Biochemist: The target is the bacterial ribonuclease VapC. Where does our 77-residue minibinder meet it?

Structural biologist: On a mostly helical surface bordered by strand and loop, with both hydrophobic and charged side chains. Every structure and binding outcome here is computed, not measured.

Biochemist: The target sequence is MGLLLDSDVIIDHLNNKSDYLSSIVSISKEDLFISIINWSEIMYGIRKSKSPIKATKQFTSFIIDLDIKIFELDLKVADKFIDIKIDLEKKGTRLEDFDLIIASTAIVNNLTLITKNVKHFSRIPDIQIYPKITS

Our starting binder, the first baseline, is MDALFDEAYDLLMSQRMSPRARRRLRRAYEEAKGGDREAQEEFLSVAKELIVDFVEDPRIILRLIRLIHRLRRAIRQ

Modelled complex:
């Protein structure tokens, strides 16, 4: 059981734009994860920033302080990505490959995704998105 | 001696650090070599602090984070 943090939630947190992640962490006792894709997206932004050394320290401190674990892209995730991509193509739905890999990481590892793009990710079958909302 | 401790120590010691940070890391490492769980937890705590304070290369940061996670599991198993 665990929470997979999408890049947008992390970026807002690091830029002090939202208390959303802090509120979730204070309530939840679940393990925290990111995909190697999320790491890559955030480090890309850091390398392009005006203060890459400072931003790297910020991000590293965030990872370490919250004991965030990083999932690599393995064969199980890759296989799930292929299945989801083919399924969505049959339905005429197109999502970015990085988003499909992030979703596949969550599904394969039975994690709940925390993202600002709820509507976007909800189009993927079998994904669990925080908070789990029933009408 | 656990190969994970050696790998983490060697990788951190290869980084640019103050003389005080180097002494602190070396002491924690030597004490952890005895196998005492409390000393091993202290090494982990020191390593985490030094990664944040001194390591700038994101490739090295990622390697150290993975080593830290594996060490934590090994100590607490």
């Amino acid at each position: 059981m665990g929470l997979l943090l999408d890049s947008d939630v992390i970026i807002d947190h690091l830029n002090n734009k939202s208390d959303y992640l802090s509120s979730i962490v204070s309530i939840s006792k679940e393990d925290l994860f990111i995909s190697i894709i999320n790491w890559s997206e955030i480090m890309y932004g850091i390398r392009k920033s005006k203060s890459p050394i400072k931003a790297t320290k910020q991000f590293t401190s965030f990872i370490i302080d919250l004991d965030i674990k990083i999932f690599e892209l393995d064969l199980k995730v890759a296989d799930k990505f292929i299945d989801i991509k083919i399924d969505l193509e049959k339905k005429g739905t197109r999502l970015e490959d990085f988003d499909l890999i992030i979703a596949s990481t969550a599904i394969v590892n039975n994690l709940t995704l925390i993202t600002k793009n709820v509507k976007h990710f909800s189009r993927i079958p079998d994904i669990q998105i925080y908070p789990k909302i029933t009408s | 001696m656990d190969a994970l401790f050696d790998e983490a120590y060697d990788l951190l010691m290869s980084q640019r650090m103050s003389p005080r940070a180097r002494r602190r890391l070396r002491r924690a490492y030597e004490e952890a070599k005895g196998g005492d769980r409390e000393a091993q937890e202290e090494f982990l705590s020191v390593a985490k602090e030094l990664i944040v304070d001194f390591v700038e290369d994101p490739r090295i940061i990622l390697r150290l984070i993975r080593l830290i996670h594996r060490l934590r599991r090994a100590i607490r198993q």

Binder Pro58, in helix 4, rests against target Met43. My colleague expects weaker binding with glycine in place of Pro58. Do you agree?

Structural biologist: Predicted binding is comparable, though the mutant cannot be placed reliably on the target, so this says little. The baseline stays.

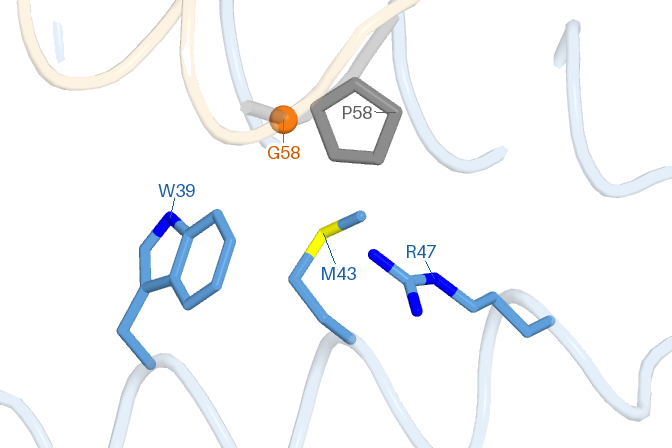
Glycine in place of Pro58 near target Trp39, Met43 and Arg47, with old side chains gray, new ones orange and target residues blue. Each close-up shows one of several predicted models, with close polar atoms joined by dashes; the text goes by what most predictions agree on, which may be fewer bonds.

Biochemist: Binder Ile61 touches target Thr60, and binder Arg72 pairs with target Asp67. How do valine in place of Ile61 and phenylalanine in place of Arg72 alter recognition?

Structural biologist: Predicted recognition worsens, and the binding mode is uncertain. Either a shorter hydrophobic side chain or the loss of a charge could be responsible.

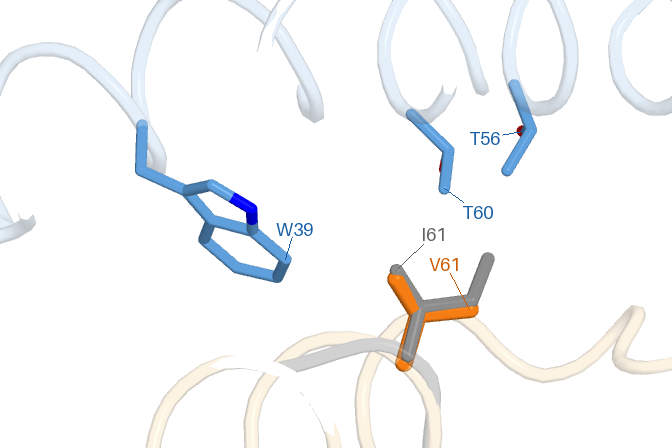
Valine in place of Ile61, with target Trp39, Thr56 and Thr60.

Biochemist: Binder His69 lies against target Lys69. Gain, loss or no change from glutamine in place of His69?

Structural biologist: A predicted gain, making this the baseline. Glutamine hydrogen-bonds to the backbone of target Ile68, which its flexible amide probably reaches more easily. Binder Lys48 also gains a salt bridge to target Asp65.

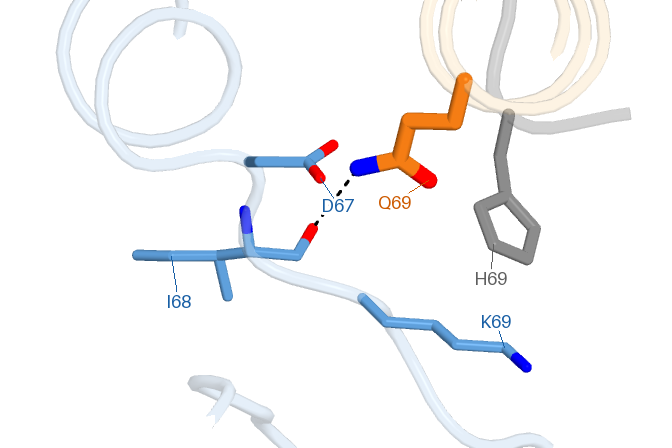
Glutamine in place of His69, with target Asp67, Ile68 and Lys69.

Biochemist: Binder Ile65 contacts target Trp39, Ile63 and Ile64. Binder Arg66 bonds to target Glu72 and the backbone of Ile70. Is my colleague right to expect weaker binding with valine in place of Ile65 and threonine in place of Arg66?

Structural biologist: Yes, predicted binding is far weaker, with no dependable docking. Both replacements are shorter and may fall short of their partners, but their effects cannot be separated.

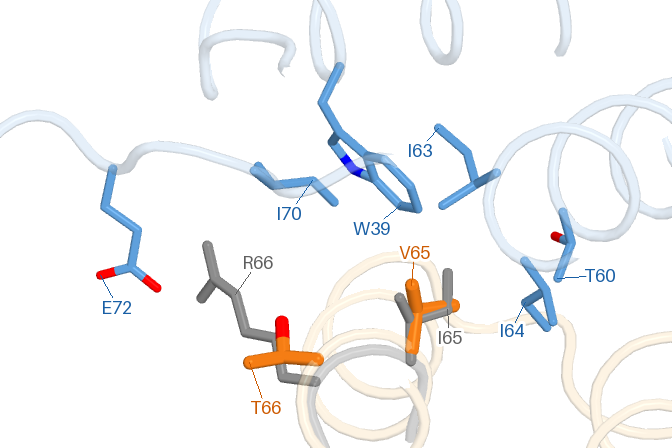
Valine in place of Ile65 and threonine in place of Arg66, with target Trp39, Thr60, Ile63, Ile64, Ile70 and Glu72.

Biochemist: Binder Leu62 also touches target Trp39. What happens to recognition with alanine in place of Leu62 and proline in place of Arg66?

Structural biologist: It is predicted to worsen greatly, again without a trustworthy placement. Alanine offers less hydrophobic surface, while proline removes the charge and may distort helix 4.

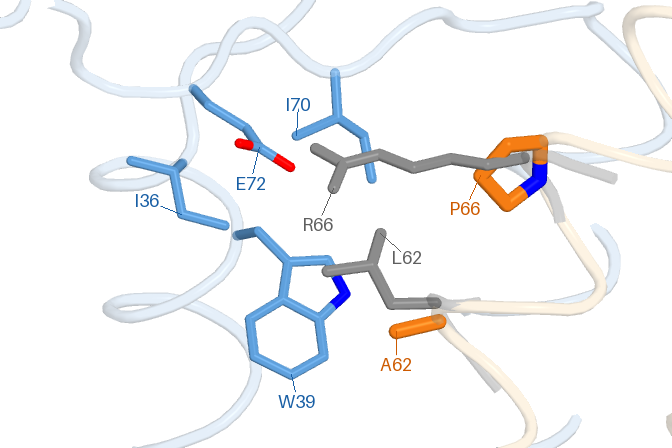
Alanine in place of Leu62 and proline in place of Arg66, with target Ile36, Trp39, Ile70 and Glu72.

Biochemist: Binder Pro58 still meets target Met43. On the present baseline, is glycine in place of Pro58 a gain, a loss or neither?

Structural biologist: A predicted loss. Glycine only grazes target Trp39, and binder Ile65 loses contact with that ring. Proline may provide both packing and rigidity, although the earlier comparison showed no clear cost.

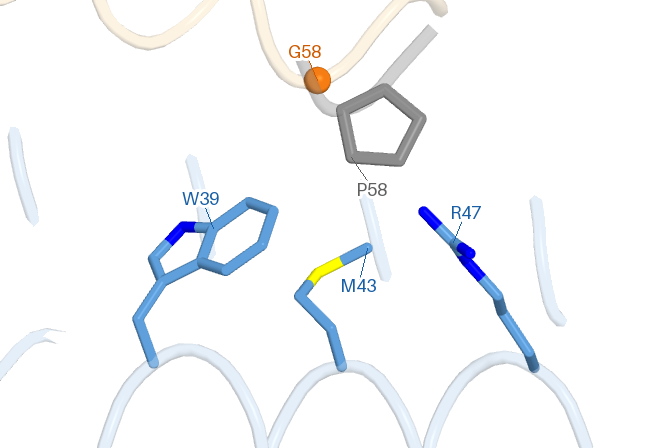
Glycine in place of Pro58, with target Trp39, Met43 and Arg47.

Biochemist: Binder Glu56, in a loop, touches target Ile53. Would glutamine in place of Glu56 weaken binding, as my colleague thinks?

Structural biologist: No, predicted binding strengthens, and this becomes the baseline. Glutamine contacts target Ile53 and Thr56, while binder Ile61 reaches target Trp39. A neutral amide probably sits beside hydrophobic surface more comfortably than a charge does.

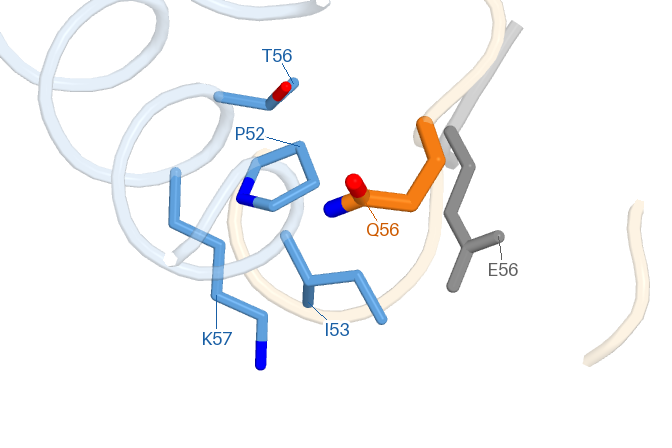
Glutamine in place of Glu56, with target Pro52, Ile53, Thr56 and Lys57.

Biochemist: Given those contacts, and binder Arg66's bonds to target Ile70 and Glu72, how do leucine in place of Gln56 and tyrosine in place of Arg66 affect recognition?

Structural biologist: It worsens in the prediction. Leucine trades target Thr56 for Lys57. Tyrosine touches both of arginine's partners without the hydrogen bond or salt bridge. Either mutation could account for the drop.

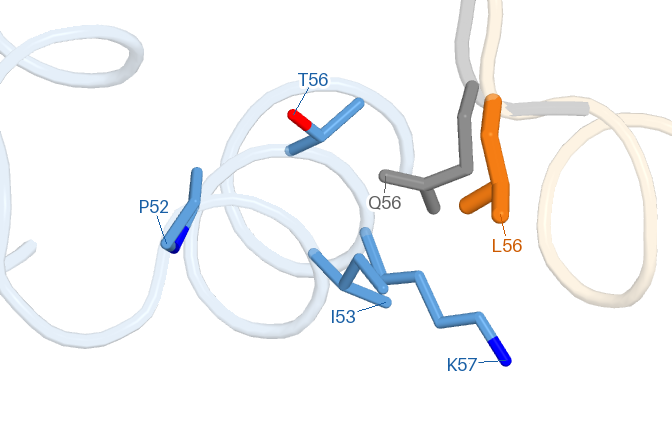
Leucine in place of Gln56, with target Pro52, Ile53, Thr56 and Lys57.

Biochemist: And tyrosine in place of Gln56 alone, beside target Ile53 and Thr56: gain, loss or no change?

Structural biologist: A predicted loss, even though tyrosine keeps both contacts and adds target Lys57. The contacts don't explain it; perhaps the loop favors a slimmer, neutral polar group.

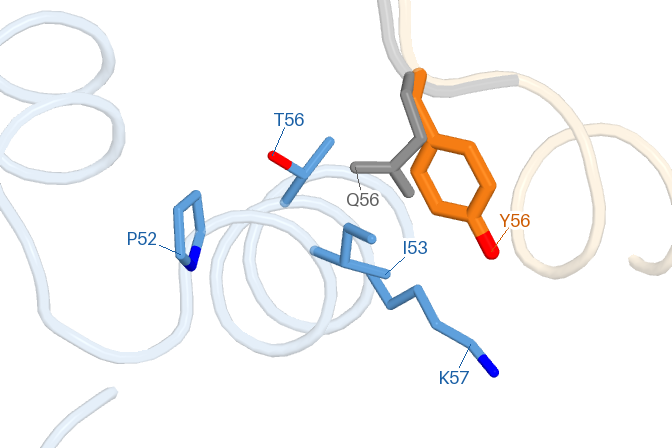
Tyrosine in place of Gln56, with target Pro52, Ile53, Thr56 and Lys57.

Biochemist: Binder Asp53 brushes target Lys57, and binder Arg73 sits near target Lys69. My colleague expects poorer binding with glutamate in place of Asp53 and glutamate in place of Arg73. Your view?

Structural biologist: It is predicted to bind more strongly, so both mutations join the baseline. Glu53 still only brushes its lysine, while Glu73 turns a like-charge pairing into a salt bridge. That is a plausible cause, though neither mutation is isolated.

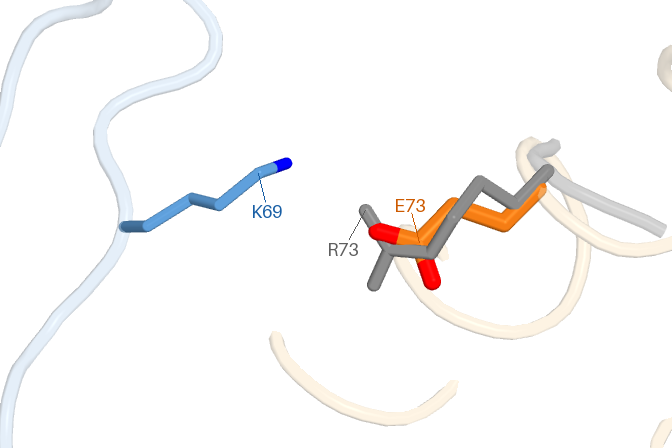
Glutamate in place of Arg73, with target Lys69.

Biochemist: Binder Val52 sits against target Lys57, Thr60 and Ser61, and binder Ile65 against target Trp39, Ile63 and Ile64. How does recognition respond to histidine in place of Val52 and leucine in place of Ile65?

Structural biologist: The prediction is far worse, with no reliable binding mode. Histidine may crowd a snug spot, or leucine's different branching may fit poorly.

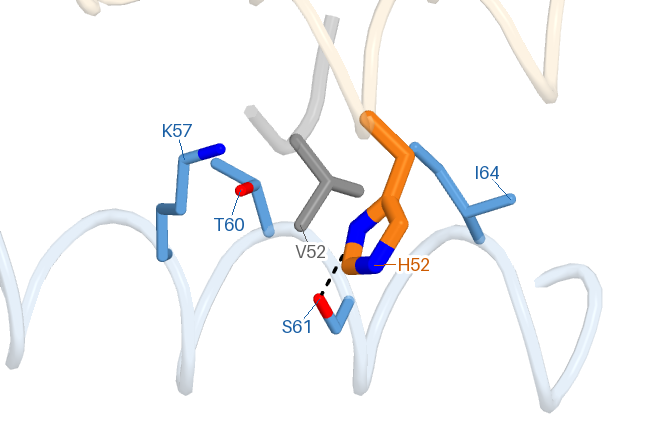
Histidine in place of Val52, with target Lys57, Thr60, Ser61 and Ile64.

Biochemist: Binder Ala74 has no steady partner on the target. Gain, loss or no change from lysine in place of Ala74?

Structural biologist: Essentially no predicted change, so the baseline stays. Lysine finds no lasting partner either.

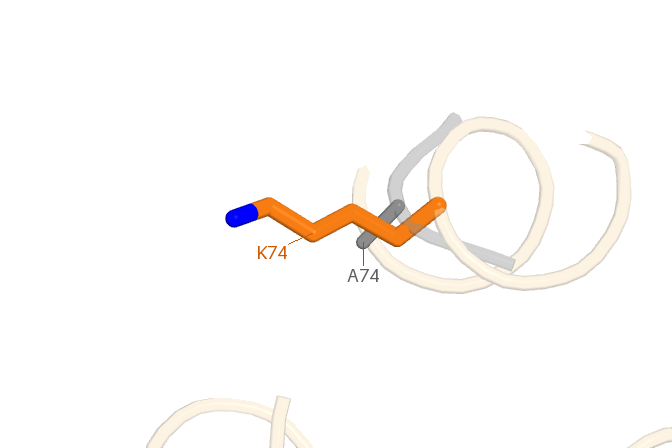
Lysine in place of Ala74, with no target residue close enough to show.

Biochemist: Binder Ile61 contacts target Trp39 and Thr60, and binder Gln69 bonds to the backbone of target Ile68. Is my colleague right to expect weaker binding with leucine in place of Ile61 and methionine in place of Gln69?

Structural biologist: Yes, according to the prediction. Leucine keeps both contacts, while methionine touches target Asp67 and gives up the hydrogen bond. That lost bond may matter, but so may leucine's shape.

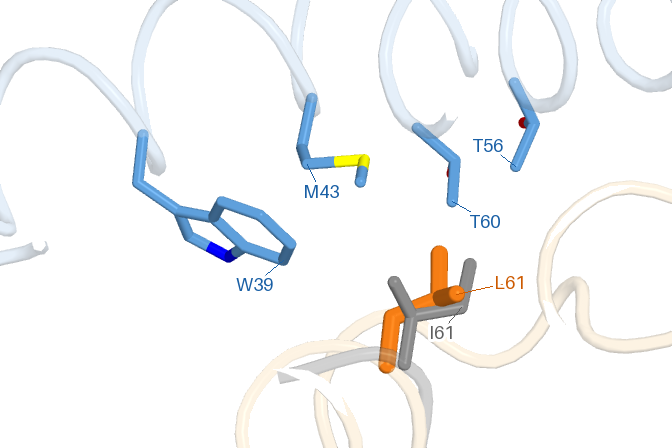
Leucine in place of Ile61, with target Trp39, Met43, Thr56 and Thr60.

Biochemist: At that same spot beside target Trp39 and Thr60, how does valine in place of Ile61 alone alter recognition?

Structural biologist: Predicted recognition falls sharply, and the placement becomes uncertain. Valine is just one carbon smaller, suggesting that this position needs isoleucine's reach.

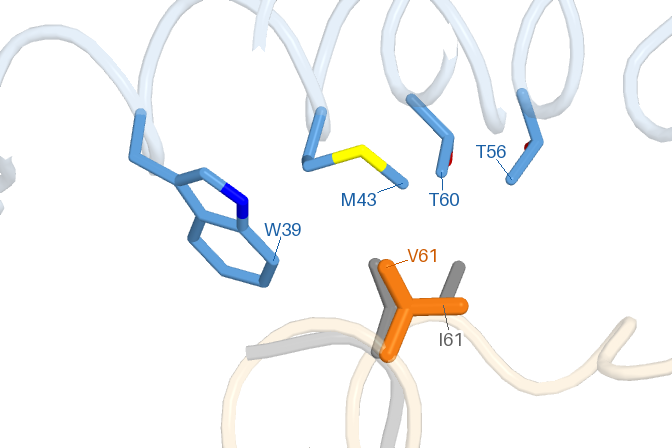
Valine in place of Ile61, with target Trp39, Met43, Thr56 and Thr60.

Biochemist: Binder Ala8 and Asp10, in helix 1, make no steady target contact. Gain, loss or no change from leucine in place of Ala8 and asparagine in place of Asp10?

Structural biologist: A predicted gain, and both enter the baseline. Neither engages the target, but binder Lys48 gains bonds to target Ser61 and Asp65, while binder Ile51 leaves target Ile64. The effect is presumably indirect, perhaps a shift in the binder's helices.

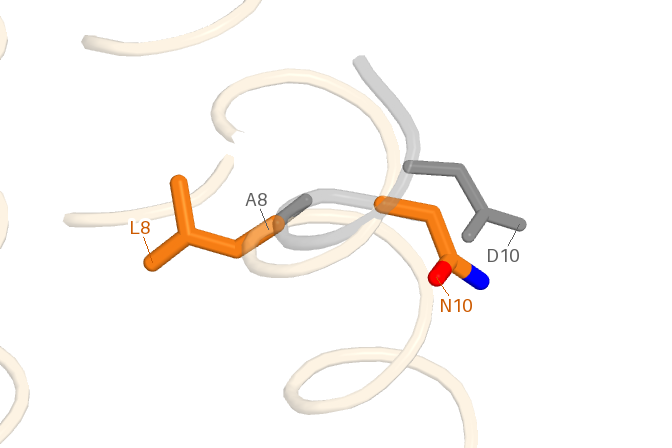
Leucine in place of Ala8 and asparagine in place of Asp10, with no target residue close enough to show.

Biochemist: Binder Leu44, in helix 3, also lacks steady target contact. Does valine in place of Leu44 weaken binding, as my colleague suspects?

Structural biologist: No, predicted binding is comparable, and valine likewise stays clear of the interface. The baseline is unchanged.

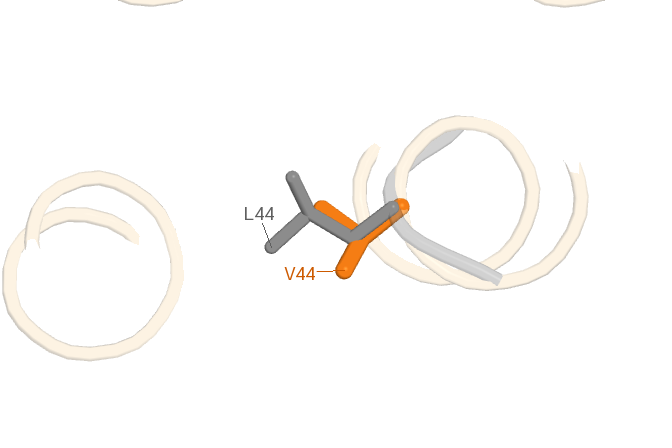
Valine in place of Leu44, with no target residue close enough to show.

Biochemist: Binder Lys48 bonds to target Ser61 and Asp65 and lies against Ile64. What does histidine in place of Lys48 do to recognition?

Structural biologist: It is predicted to worsen. Only the contact with target Ile64 survives, probably because histidine is shorter and mostly uncharged.

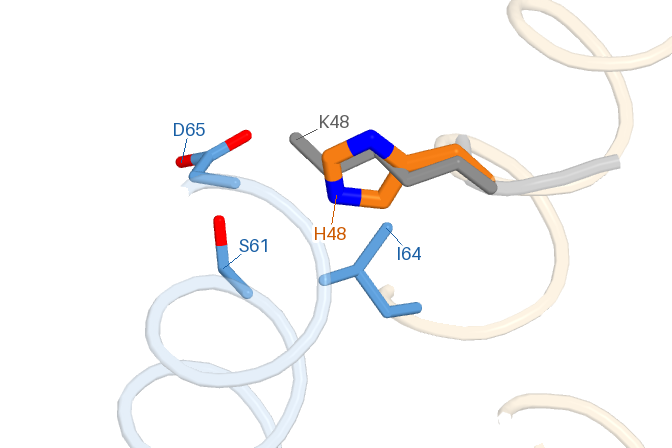
Histidine in place of Lys48, with target Ser61, Ile64 and Asp65.

Biochemist: Which design comes out best overall?

Structural biologist: The baseline carrying Leu8, Asn10, Glu53, Gln56, Gln69 and Glu73. It is predicted to bind far better than the start, with a confidently modelled interface. Its sequence is MDALFDELYNLLMSQRMSPRARRRLRRAYEEAKGGDREAQEEFLSVAKELIVEFVQDPRIILRLIRLIQRLREAIRQ

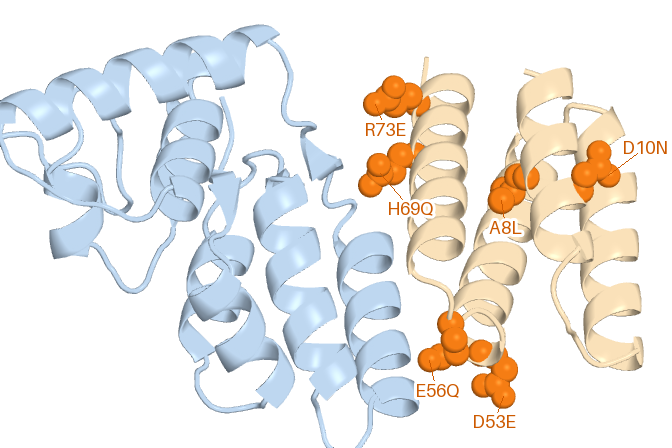
The final complex, with the target pale blue, the binder pale orange and the side chains that differ from the start as orange spheres.

Biochemist: So what does this target want from a binder?

Structural biologist: The predictions favor a closely fitted hydrophobic center: binder Ile61, Leu62 and Ile65 around target Trp39, Pro58 against target Met43, and Val52 against target Lys57, Thr60 and Ser61. The clearest single-position evidence is for Ile61.

Around that center, they favor long charged side chains. Binder Lys48 pairs with target Asp65, Arg66 with target Glu72, Glu53 with target Lys57, and Arg72 and Arg76 with target Asp67. Binder Glu73 avoids a like charge near target Lys69, although its salt bridge is absent from the final model. Neutral amides suit binder positions 56 and 69, where glutamines hydrogen-bond to the backbone of target Ile53 and Ile68.

The predictions argue against shrinking or reshaping the central side chains, putting an acid or a bulky ring at binder position 56, and trading hydrogen bonds and salt bridges for mere contact.